Client: The target is GMP synthase from Bacteroidota, possibly one domain of it, and the binder is a nanobody. Both are numbered sequentially along the chains shown.

Target sequence: MSEKKHFRVAVLDMNKGHENQGIRSISEILKEFEEVYGVELQVATFEVRLNGELPDLSFDAYISSGGPGSPFDGLGMDWEQQFFQFIDKLVTYNKNNNNKKHLFLICHSFQLACRKFEVAKVIPRYSNAFGVFPVYLSEGGKLISLFMGLENPFYALDSRDWQVIDPDANRLDELGAIILAYEKERAKVAFDRCIMAIQFSPEIVGTQFHPEADPIGLQNYFGHLETKDIIVATHSKEKYENVIDSLAKPDRILITQKTILPNFLKAALNL

Starting nanobody, the first baseline: EVQLVESGGGLVQAGGSLRLSCVASGISLSDSVNAWYRQPPGNERDWVATIYRPFTGYADSVKGRFTVSRDNAKNTLYLQMNSLEPEDTATYYCWDEKNKIWGQGTLVTVSS

In silico complex, binder last:
């Protein structure tokens, strides 16, 4: 007879059926979490964008991945409407039940949540972002357990053509939502800092950056000739080299990968 | 009466240019995220371009060829389309994020 606690975790895959490093990285974090906390995790993956698959509310925790393309690609499509309805069901469930259900939203999913909750503007960047960047905690971010164990700033992988800016203070107040983190402040630019993390409710949190990013796995992935050529062509040789150098530094994304999603799971599973 | 009305579509030869307009009534486009989408025959709507204050962004397939702009005084969103290709053939729609409304569309046909 096992004495281990047993939990169910849903992974919402926003990658349209393509193999990707984000889903692999999430799976590795979940497996390590089992070992560290001595629990059993039953993990189910749902192909949200590819097949319109959404979990029911029987799971203990929900993690929604990043994905390709524009955060507006799903506008008017069934899969996006169903994804927003799932979030509504989860919010309603949490209002009516003591056994809360927790949701983490990564990158593409974070941008979708920002559109759904109407807490900020989701707009294109002037130039794409690709690299390992410092992330700065807000006063609210310093107070929550999600970031416990990280310095301020901490570092995360960020790859995007879109940004979340211009928060709606009234809408944030209506929801009880809290901005948790920002990008580095830029003195030369006459616009708001990009929002890098939001707590939409005590149970629902999202990040613009990739907290799941695995430095060793990404070094191998970016080192493949075809992948390197694509990155150099899309961004630059300089940006590619800076990312590779940053992945080798132990105080960059490795500590983030060991901290944020495990802290989320610890809170979500009451451990 | 709140609406977005696109115009400027038509038949054009490959390599040619068109300028689309989207006039808003009953709402203001200023302080909103505005976008152009297109729906090729028999396909889903695809994002084309977005504008918000000084920020603009474009789908990879149109970058360098298309330019989105907005005239707040005329309450009009524009899409300048240059170096048109047959693959640009679609019904083009404007979108206003603040009020969550679509225009009715304007057809662009690019012949080879």
């Amino acid at each position: 007879m096992s004495e281990k606690k047993h939990f169910r975790v849903a992974v919402l895959d926003m990658n349209k059926g393509h193999e990707n490093q984000g889903i692999r990285s999430i799976s590795e974090i979940l497996k390590e979490f089992e070992e560290v906390y001595g629990v059993e995790l039953q993990v189910a993956t749902f192909e949200v964008r590819l097949n319109g698959e959404l979990p029911d509310l029987s799971f203990d925790a929900y993690i929604s991945s990043g994905g390709p393309g524009s955060p507006f690609d799903g506008l008017g499509m069934d899969w996006e409407q169903q994804f927003f309805q799932f979030i509504d069901k989860l919010v309603t469930y949490n209002k009516n039940n003591n056994n809360k259900k927790h949701l983490f939203l990564i990158c593409h999913s974070f941008q979708l949540a920002c559109r759904k909750f109407e807490v900020a503007k989701v707009i294109p960047r002037y130039s794409n972002a690709f690299g390992v960047f410092p992330v700065y905690l807000s006063e609210g971010g310093k107070l929550i357990s999600l970031f416990m164990g990280l310095e301020n700033p901490f570092y995360a992988l960020d790859s995007r053509d879109w940004q979340v800016i211009d928060p709606d203070a009234n809408r944030l107040d209506e929801l009880g939502a809290i901005i948790l983190a920002y990008e580095k402040e830029r003195a030369k630019v006459a616009f708001d800092r990009c929002i890098m993390a939001i707590q939409f409710s005590p149970e629902i949190v999202g990040t613009q950056f990739h907290p799941e990013a695995d430095p060793i796995g990404l070094q191998n992935y970016f080192g493949h000739l075809e992948t390197k050529d694509i990155i150099v062509a899309t961004h630059s040789k300089e940006k590619y080299e800076n990312v590779i150098d940053s992945l080798a530094k132990p105080d960059r994304i490795l500590i983030t990968q060991k901290t944020i999603l495990p802290n989320f799971l610890k809170a979500a599973l009451n451990l | 009466e709140v609406q977005l009305v696109e115009s400027g579509g038509g038949l054009v030869q490959a390599g040619g240019s068109l300028r689309l307009s989207c006039v808003a009534s009953g709402i203001s486009l200023s302080d909103s995220v505005n976008a152009w989408y297109r729906q090729p025959p028999g396909n889903e709507r695809d994002w084309v371009a977005t504008i918000y204050r000084p920020f603009t962004g474009y789908a990879d397939s149109v970058k360098g060829r298309f330019t989105v702009s907005r005239d707040n005084a005329k309450n009009t969103l524009y899409l300048q389309m240059n170096s048109l290709e047959p693959e640009d053939t679609a019904t083009y729609y404007c979108w206003d994020e603040k009020n969550k409304i679509w225009g009715q569309g304007t057809l662009v046909t690019v012949s080879s």

Consultant: Structures and outcomes alike are computed: whether a substitution strengthens, weakens or preserves binding is a model's judgement, not a measurement.

Client: The first candidate carries two substitutions in the second CDR loop, Y52R and F55V. In the baseline, the binder's Tyr52 lies against the target's Lys121, Ile123 and Ile165 and hydrogen-bonds to Asp166. The binder's Phe55 is buried against the target's Ile123, Tyr126, Ile165 and Phe191. Might this variant be expected to bind the target more poorly?

Consultant: Yes, much poorer binding is expected, so the baseline stays. The model finds no dependable placement for Arg52 or Val55. A likely reason is the loss of two aromatic side chains from a largely greasy patch, with a positive charge arriving near Lys121. The pair can't be split to say which change matters more.

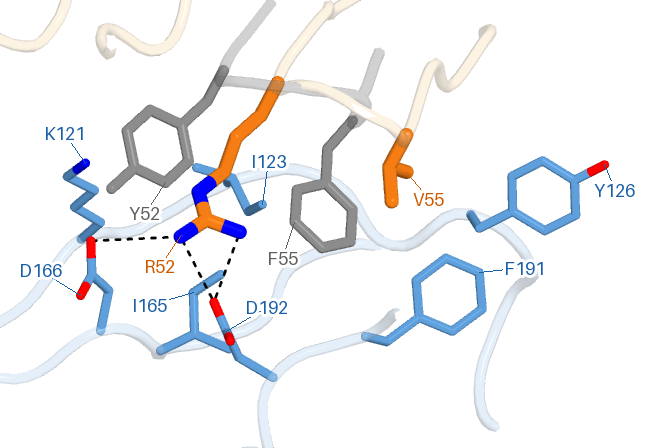
Close-up of Y52R and F55V, with the old side chains in gray, the new ones in orange and target residues including Lys121, Ile123, Tyr126, Ile165 and Asp166 in blue. Each close-up shows one of several predicted models, with close polar atoms joined by dashes; only those that persist from model to model count as bonds in the text.

Client: Next is K100D, in the third CDR loop. The binder's Lys100 forms a salt bridge with the target's Glu118. Any predicted binding penalty from K100D?

Consultant: Yes, a large one is predicted, and the baseline is unchanged. Asp100 has no reliable modelled position. The probable cause is charge: an attractive pair becomes two negative side chains facing each other.

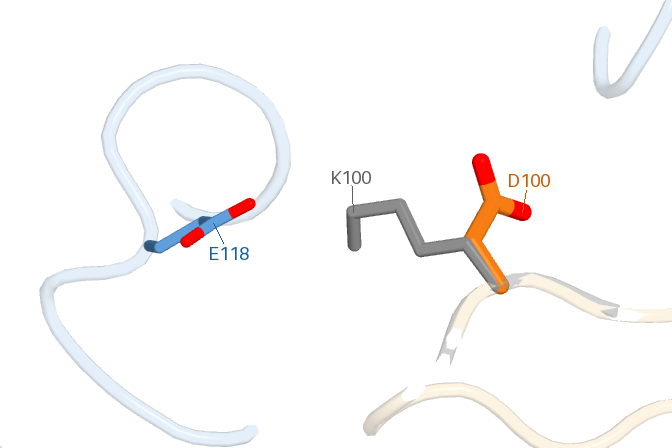
Close-up of K100D beside the target's Glu118, with the variant laid onto the earlier design's pose.

Client: Back to position 52, this time alone: Y52D. The tyrosine's contacts are those already described, with Lys121, Ile123, Ile165 and Asp166 of the target. Tell me whether Y52D is predicted to improve the binder's affinity.

Consultant: No, predicted affinity drops sharply, and the baseline keeps Tyr52. The model can't place Asp52 with confidence. Aspartate is charged and much smaller, so it probably can't replace the ring's contact with Ile123 and Ile165, and it puts a second negative charge near Asp166.

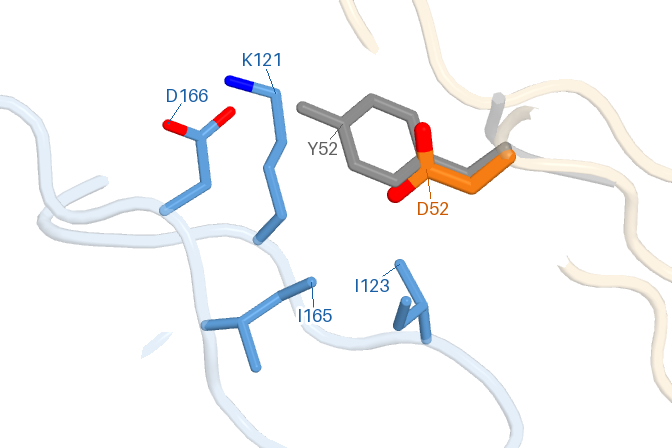
Close-up of Y52D near the target's Lys121, Ile123, Ile165 and Asp166, with the variant laid onto the earlier design's pose.

Client: Then P54D, at the tip of the same loop. The binder's Pro54 makes a hydrogen bond to the target's Tyr126 through its own backbone, not its side chain. Tell me what P54D does to predicted affinity for the target.

Consultant: Raises it, by a plain margin, so P54D joins the baseline. The backbone hydrogen bond to Tyr126 survives, and the binder's Tyr52 now also lies against the target's Asp166. That bond never needed the proline side chain, which probably explains why the position tolerates change. The contacts don't fully explain the gain.

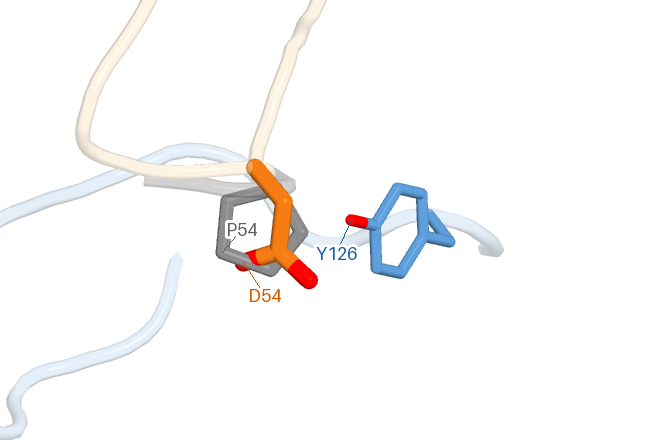
Close-up of P54D beside the target's Tyr126.

Client: On that new baseline, consider G57N, towards the end of the second CDR loop. Gly57 only grazes the target's Pro124. With respect to the target, is the G57N variant predicted to bind more tightly than the baseline?

Consultant: No; binding is predicted to be weaker, and the baseline keeps Gly57. Asn57 does gain contact with the target's Pro124 and Trp162, and the binder's Asp54 and Phe55 pick up contacts with Tyr126 and Pro124 respectively. But Tyr52 loses its packing on Asp166, and Phe55 its packing on Ile165. The added side chain probably disturbs its neighbours more than it helps.

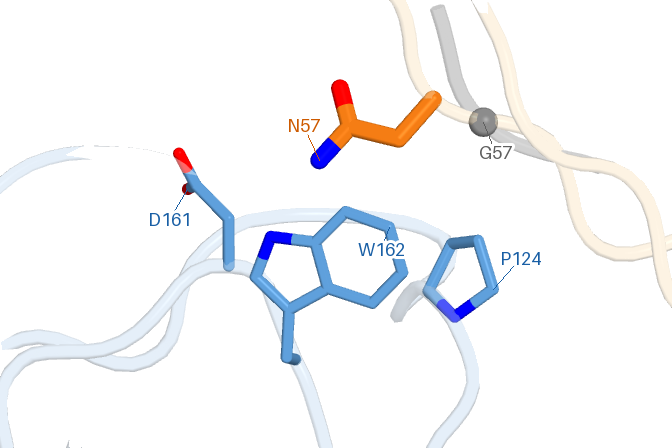
Close-up of G57N near the target's Pro124, Asp161 and Trp162.

Client: Now G57N returns together with F55A. In the baseline, the binder's Phe55 packs against the target's Ile123, Tyr126 and Ile165, while Gly57 skims Pro124. Might the F55A, G57N variant be expected to bind more poorly?

Consultant: No; it should bind better, by a plain margin, and both substitutions are carried forward. Ala55 now rests on the target's Pro124, and Asn57 on Pro124 and Trp162. The binder's Val33 and Trp47 both reach the target's Phe72. In exchange, Tyr52 gives up its contacts with Asp166, and Arg53 its salt bridge to the same residue. G57N alone is predicted to hurt beside Phe55, so the smaller alanine may make room for the asparagine. F55A alone is untested, so the credit belongs to the pair.

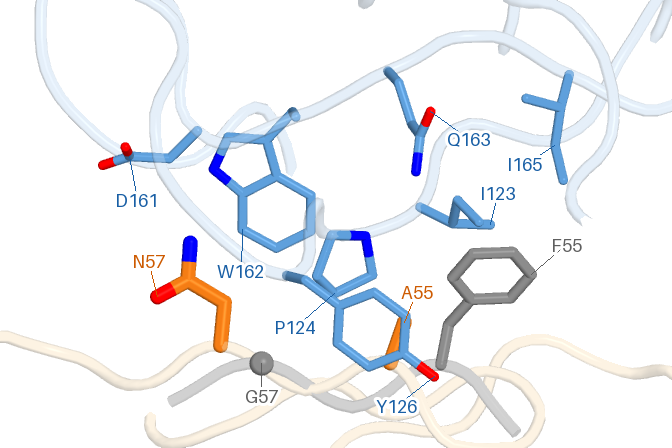
Close-up of F55A and G57N near target residues including Ile123, Pro124, Tyr126, Trp162 and Ile165.

Client: Between those two positions sits Thr56, which lightly touches the target's Pro124 and Arg125. The candidate is T56L. Any predicted binding penalty?

Consultant: Yes, a large one is predicted, and Thr56 stays. Leu56 still only skims Pro124 and no longer reaches Arg125. The likely trouble is a larger, greasy side chain with little target surface to cover it.

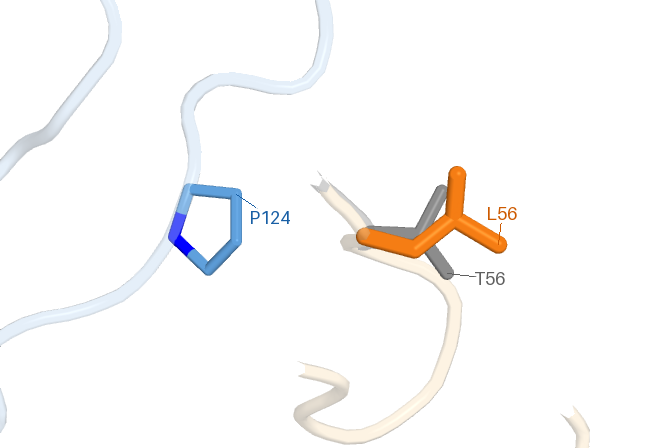
Close-up of T56L beside the target's Pro124.

Client: Next, T50G, at the start of the loop. The binder's Thr50 packs on the target's Pro124 and Trp162. Tell me whether T50G is predicted to improve affinity.

Consultant: No, predicted affinity falls steeply, and the baseline keeps Thr50. Gly50 gets no trustworthy placement. Glycine has no side chain to fill the space against Pro124 and Trp162, which is the simplest explanation.

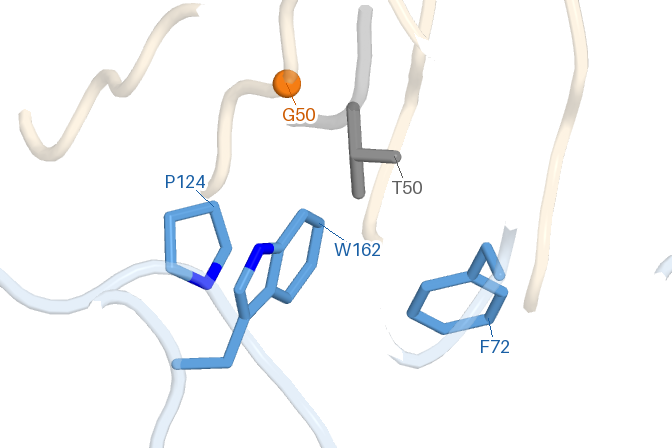
Close-up of T50G near the target's Phe72, Pro124 and Trp162.

Client: The next candidate pairs T56Y with N57S. Thr56 brushes the target's Pro124 and Arg125; Asn57 packs on Pro124 and Trp162. Tell me what the pair does to predicted affinity for the target.

Consultant: Lowers it, by a large margin, so neither is kept. Tyr56 touches the same residues just as lightly, and Ser57 keeps both of the asparagine's contacts. The contacts therefore don't explain the result, and the pair doesn't show which substitution is responsible.

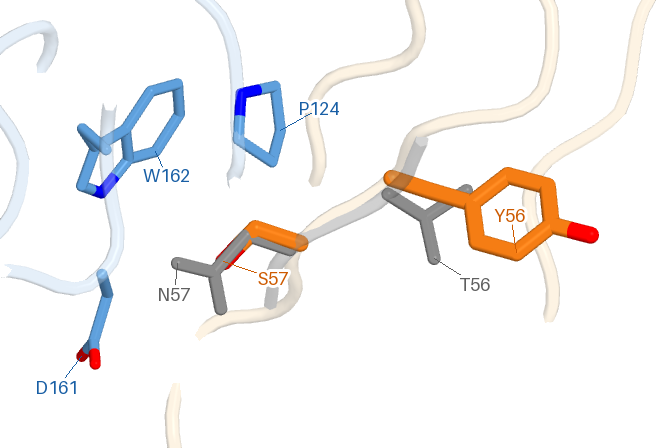
Close-up of T56Y and N57S near the target's Pro124, Asp161 and Trp162.

Client: Another pair: D31N, in the first CDR loop, with T56A. The binder's Asp31 sits close to the target's Asp166, a like charge, and Thr56 has its faint contacts with Pro124 and Arg125. Is the D31N, T56A variant predicted to bind more tightly than the baseline?

Consultant: No; binding is predicted to be far weaker, and the baseline stands. Neither new residue is placed reliably. Removing a like charge would ordinarily be expected to help, so the listed contacts don't account for this, and the pair alone can't assign blame.

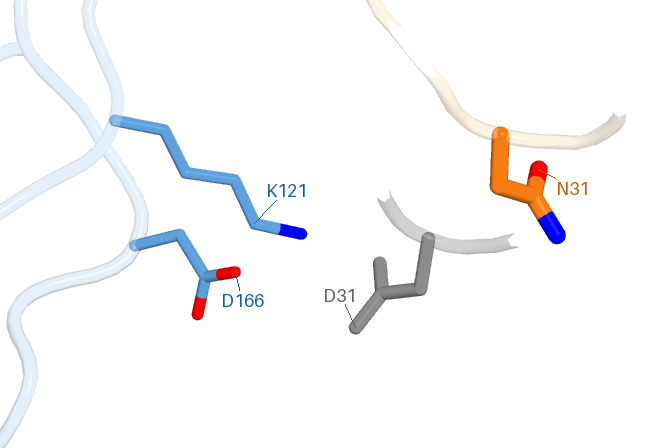
Close-up of D31N near the target's Lys121 and Asp166.

Client: V33F comes with N57G. The binder's Val33, in the first CDR loop, packs on the target's Phe72, and Asn57 on Pro124 and Trp162. Might this variant be expected to bind more poorly?

Consultant: Yes, much poorer binding is expected, and both original residues stay. The model settles on no clear position for Phe33 or Gly57. The larger ring may be too bulky, and glycine gives up the asparagine's side-chain contacts, but the two effects can't be separated.

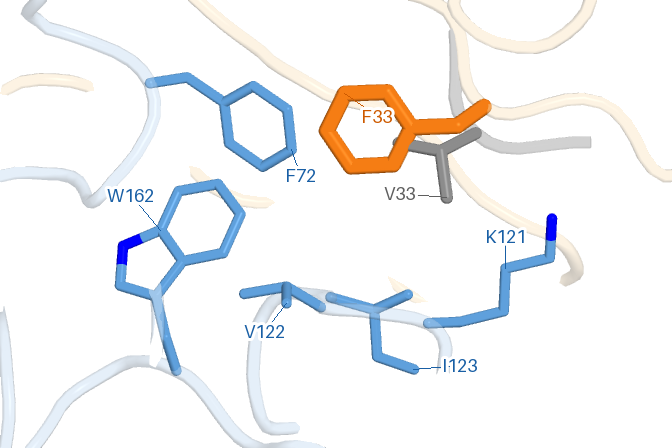
Close-up of V33F near target residues including Phe72, Lys121, Ile123 and Trp162.

Client: Position 57 again, alone: N57T. The asparagine's contacts are with the target's Pro124 and Trp162. Any predicted binding penalty from N57T?

Consultant: Yes, a large one is predicted, and Asn57 remains. Thr57 has no dependable modelled position. Threonine is also polar and not large, so polarity alone is evidently not enough; the contacts don't say what else the asparagine provides.

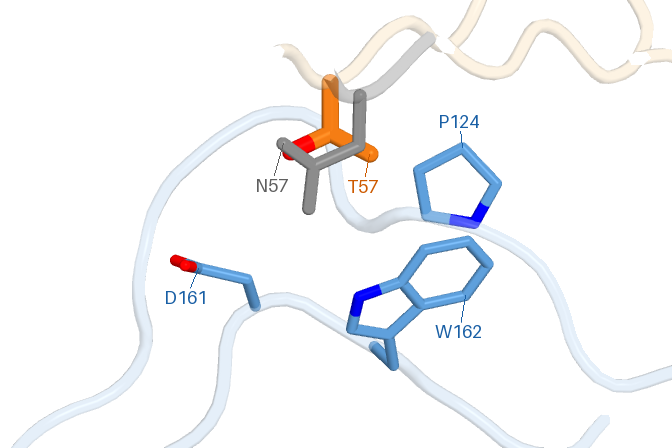
Close-up of N57T near the target's Pro124, Asp161 and Trp162.

Client: In the third CDR loop, W95N. The binder's Trp95 packs on the target's Leu75. Tell me whether W95N is predicted to improve affinity.

Consultant: No, predicted affinity drops a long way, and the baseline keeps Trp95. Asn95 isn't placed with confidence. A small polar side chain probably can't replace the broad aromatic surface that covers Leu75.

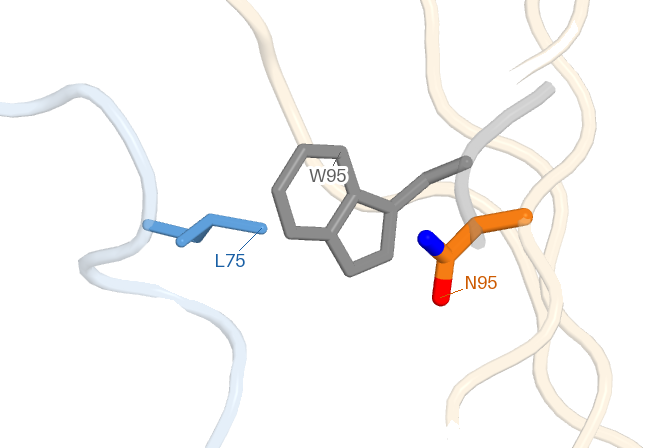
Close-up of W95N beside the target's Leu75.

Client: Y52N, then. In the current baseline, the binder's Tyr52 packs on the target's Lys121 and Ile123, without its earlier hydrogen bond to Asp166. Tell me what Y52N does to predicted affinity.

Consultant: Lowers it greatly, so Tyr52 stays. Asn52 has no settled position in the model. Asparagine is uncharged, so charge can't be the whole problem at this position. Loss of the aromatic ring is the reason that fits arginine, aspartate and asparagine alike.

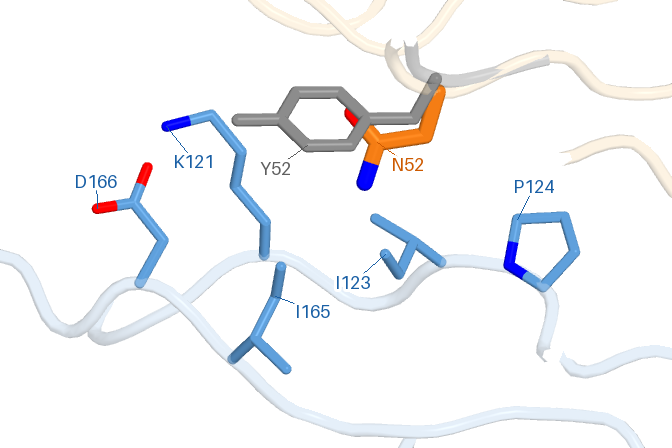
Close-up of Y52N near target residues including Lys121, Ile123, Ile165 and Asp166, with the variant laid onto the earlier design's pose.

Client: T56A now comes without D31N. Thr56 touches the target's Pro124 and Arg125 only lightly. Is the T56A variant predicted to bind more tightly than the baseline?

Consultant: Yes, it is predicted to bind more tightly, by a plain margin, and T56A enters the baseline. Ala56 makes only a slight contact with Pro124. With so little target surface here, a small side chain probably suits better than a bulky one. The result also points to D31N as the harmful half of the earlier pair.

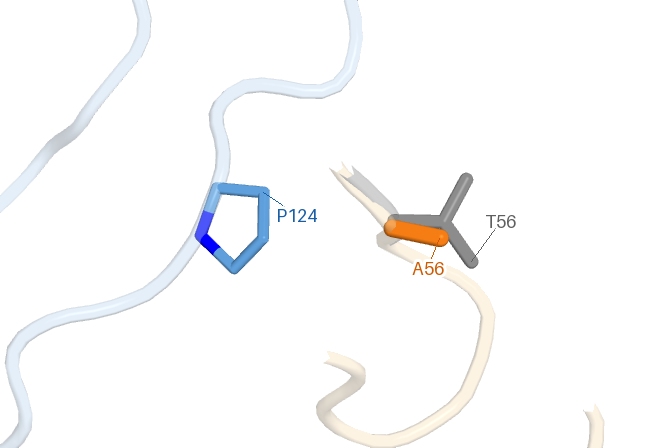
Close-up of T56A beside the target's Pro124.

Client: On this baseline, N57V. Asn57 packs on the target's Pro124 and Trp162. Might the N57V variant be expected to bind more poorly?

Consultant: Yes, much poorer binding is expected, and Asn57 is retained. Val57 keeps both contacts and adds the target's Asp161, while the binder's Glu97 gains contact with Phe72. However, the binder's Trp47 and Thr50 both lose Phe72. A greasy side chain beside Asp161 is probably a poor match, so more contacts at one position don't guarantee a better prediction.

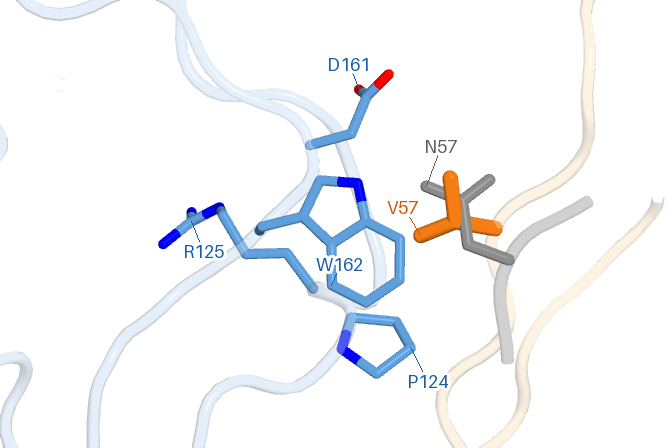
Close-up of N57V near the target's Pro124, Arg125, Asp161 and Trp162.

Client: Last, S28T, in the first CDR loop. Ser28 has no steady contact with the target. Any predicted binding penalty from S28T?

Consultant: None, and no bonus either: predicted binding is about the same, and the baseline keeps Ser28. Thr28 makes no steady contact either, which fits a small, similar change away from the interface.

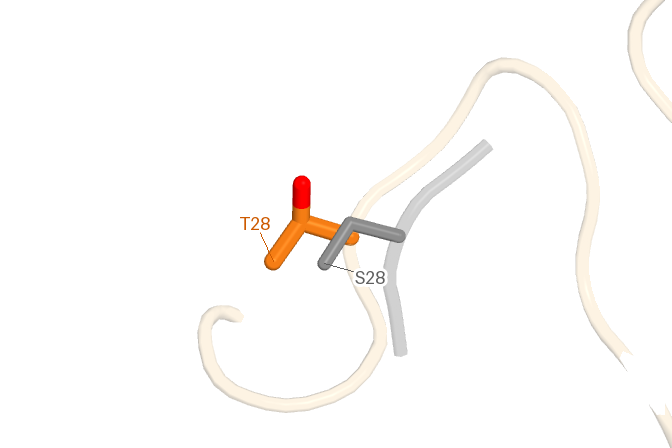
Close-up of S28T, with no target residue close enough to be drawn.

Client: Which design is the overall best, then?

Consultant: The baseline that includes T56A. It differs from the start by P54D, F55A, T56A and G57N, and is predicted to bind far better.

Final nanobody: EVQLVESGGGLVQAGGSLRLSCVASGISLSDSVNAWYRQPPGNERDWVATIYRDAANYADSVKGRFTVSRDNAKNTLYLQMNSLEPEDTATYYCWDEKNKIWGQGTLVTVSS

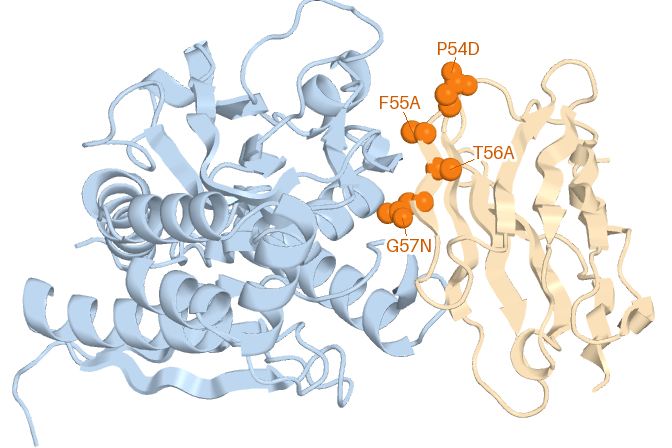
The whole final complex, with the target in pale blue, the binder in pale orange and the side chains that differ from the start as orange spheres.

Client: What does this target want from a binder?

Consultant: The predictions favor an aromatic and greasy core around the target's Phe72 and Leu75. In the final model, the binder's Val33, Tyr37, Trp47 and Thr50 meet Phe72, while Tyr37, Trp95 and Trp102 cover Leu75. Tyr37's side chain also hydrogen-bonds to the backbone of Phe72. Keep Trp95 aromatic, and keep a side chain at 50.

At 52, keep tyrosine against Lys121 and Ile123; every replacement tried is predicted to do badly, though arginine came with F55V. At 57, asparagine against Pro124 and Trp162 is favored, but only alongside alanine at 55. Threonine and valine fare badly there alone, as do serine and glycine in pairs.

At 56, keep the side chain small: alanine is favored, leucine is not, and tyrosine fails in a pair. At 54, aspartate is favored, and the backbone does the bonding.

Match charges too. Avoid a negative side chain at 100, facing Glu118, although the final model no longer lists Lys100's salt bridge. Glu97 now pairs with the target's Arg115. Leave Asp31 alone, despite its like-charged neighbour, Asp166; the reason is unclear.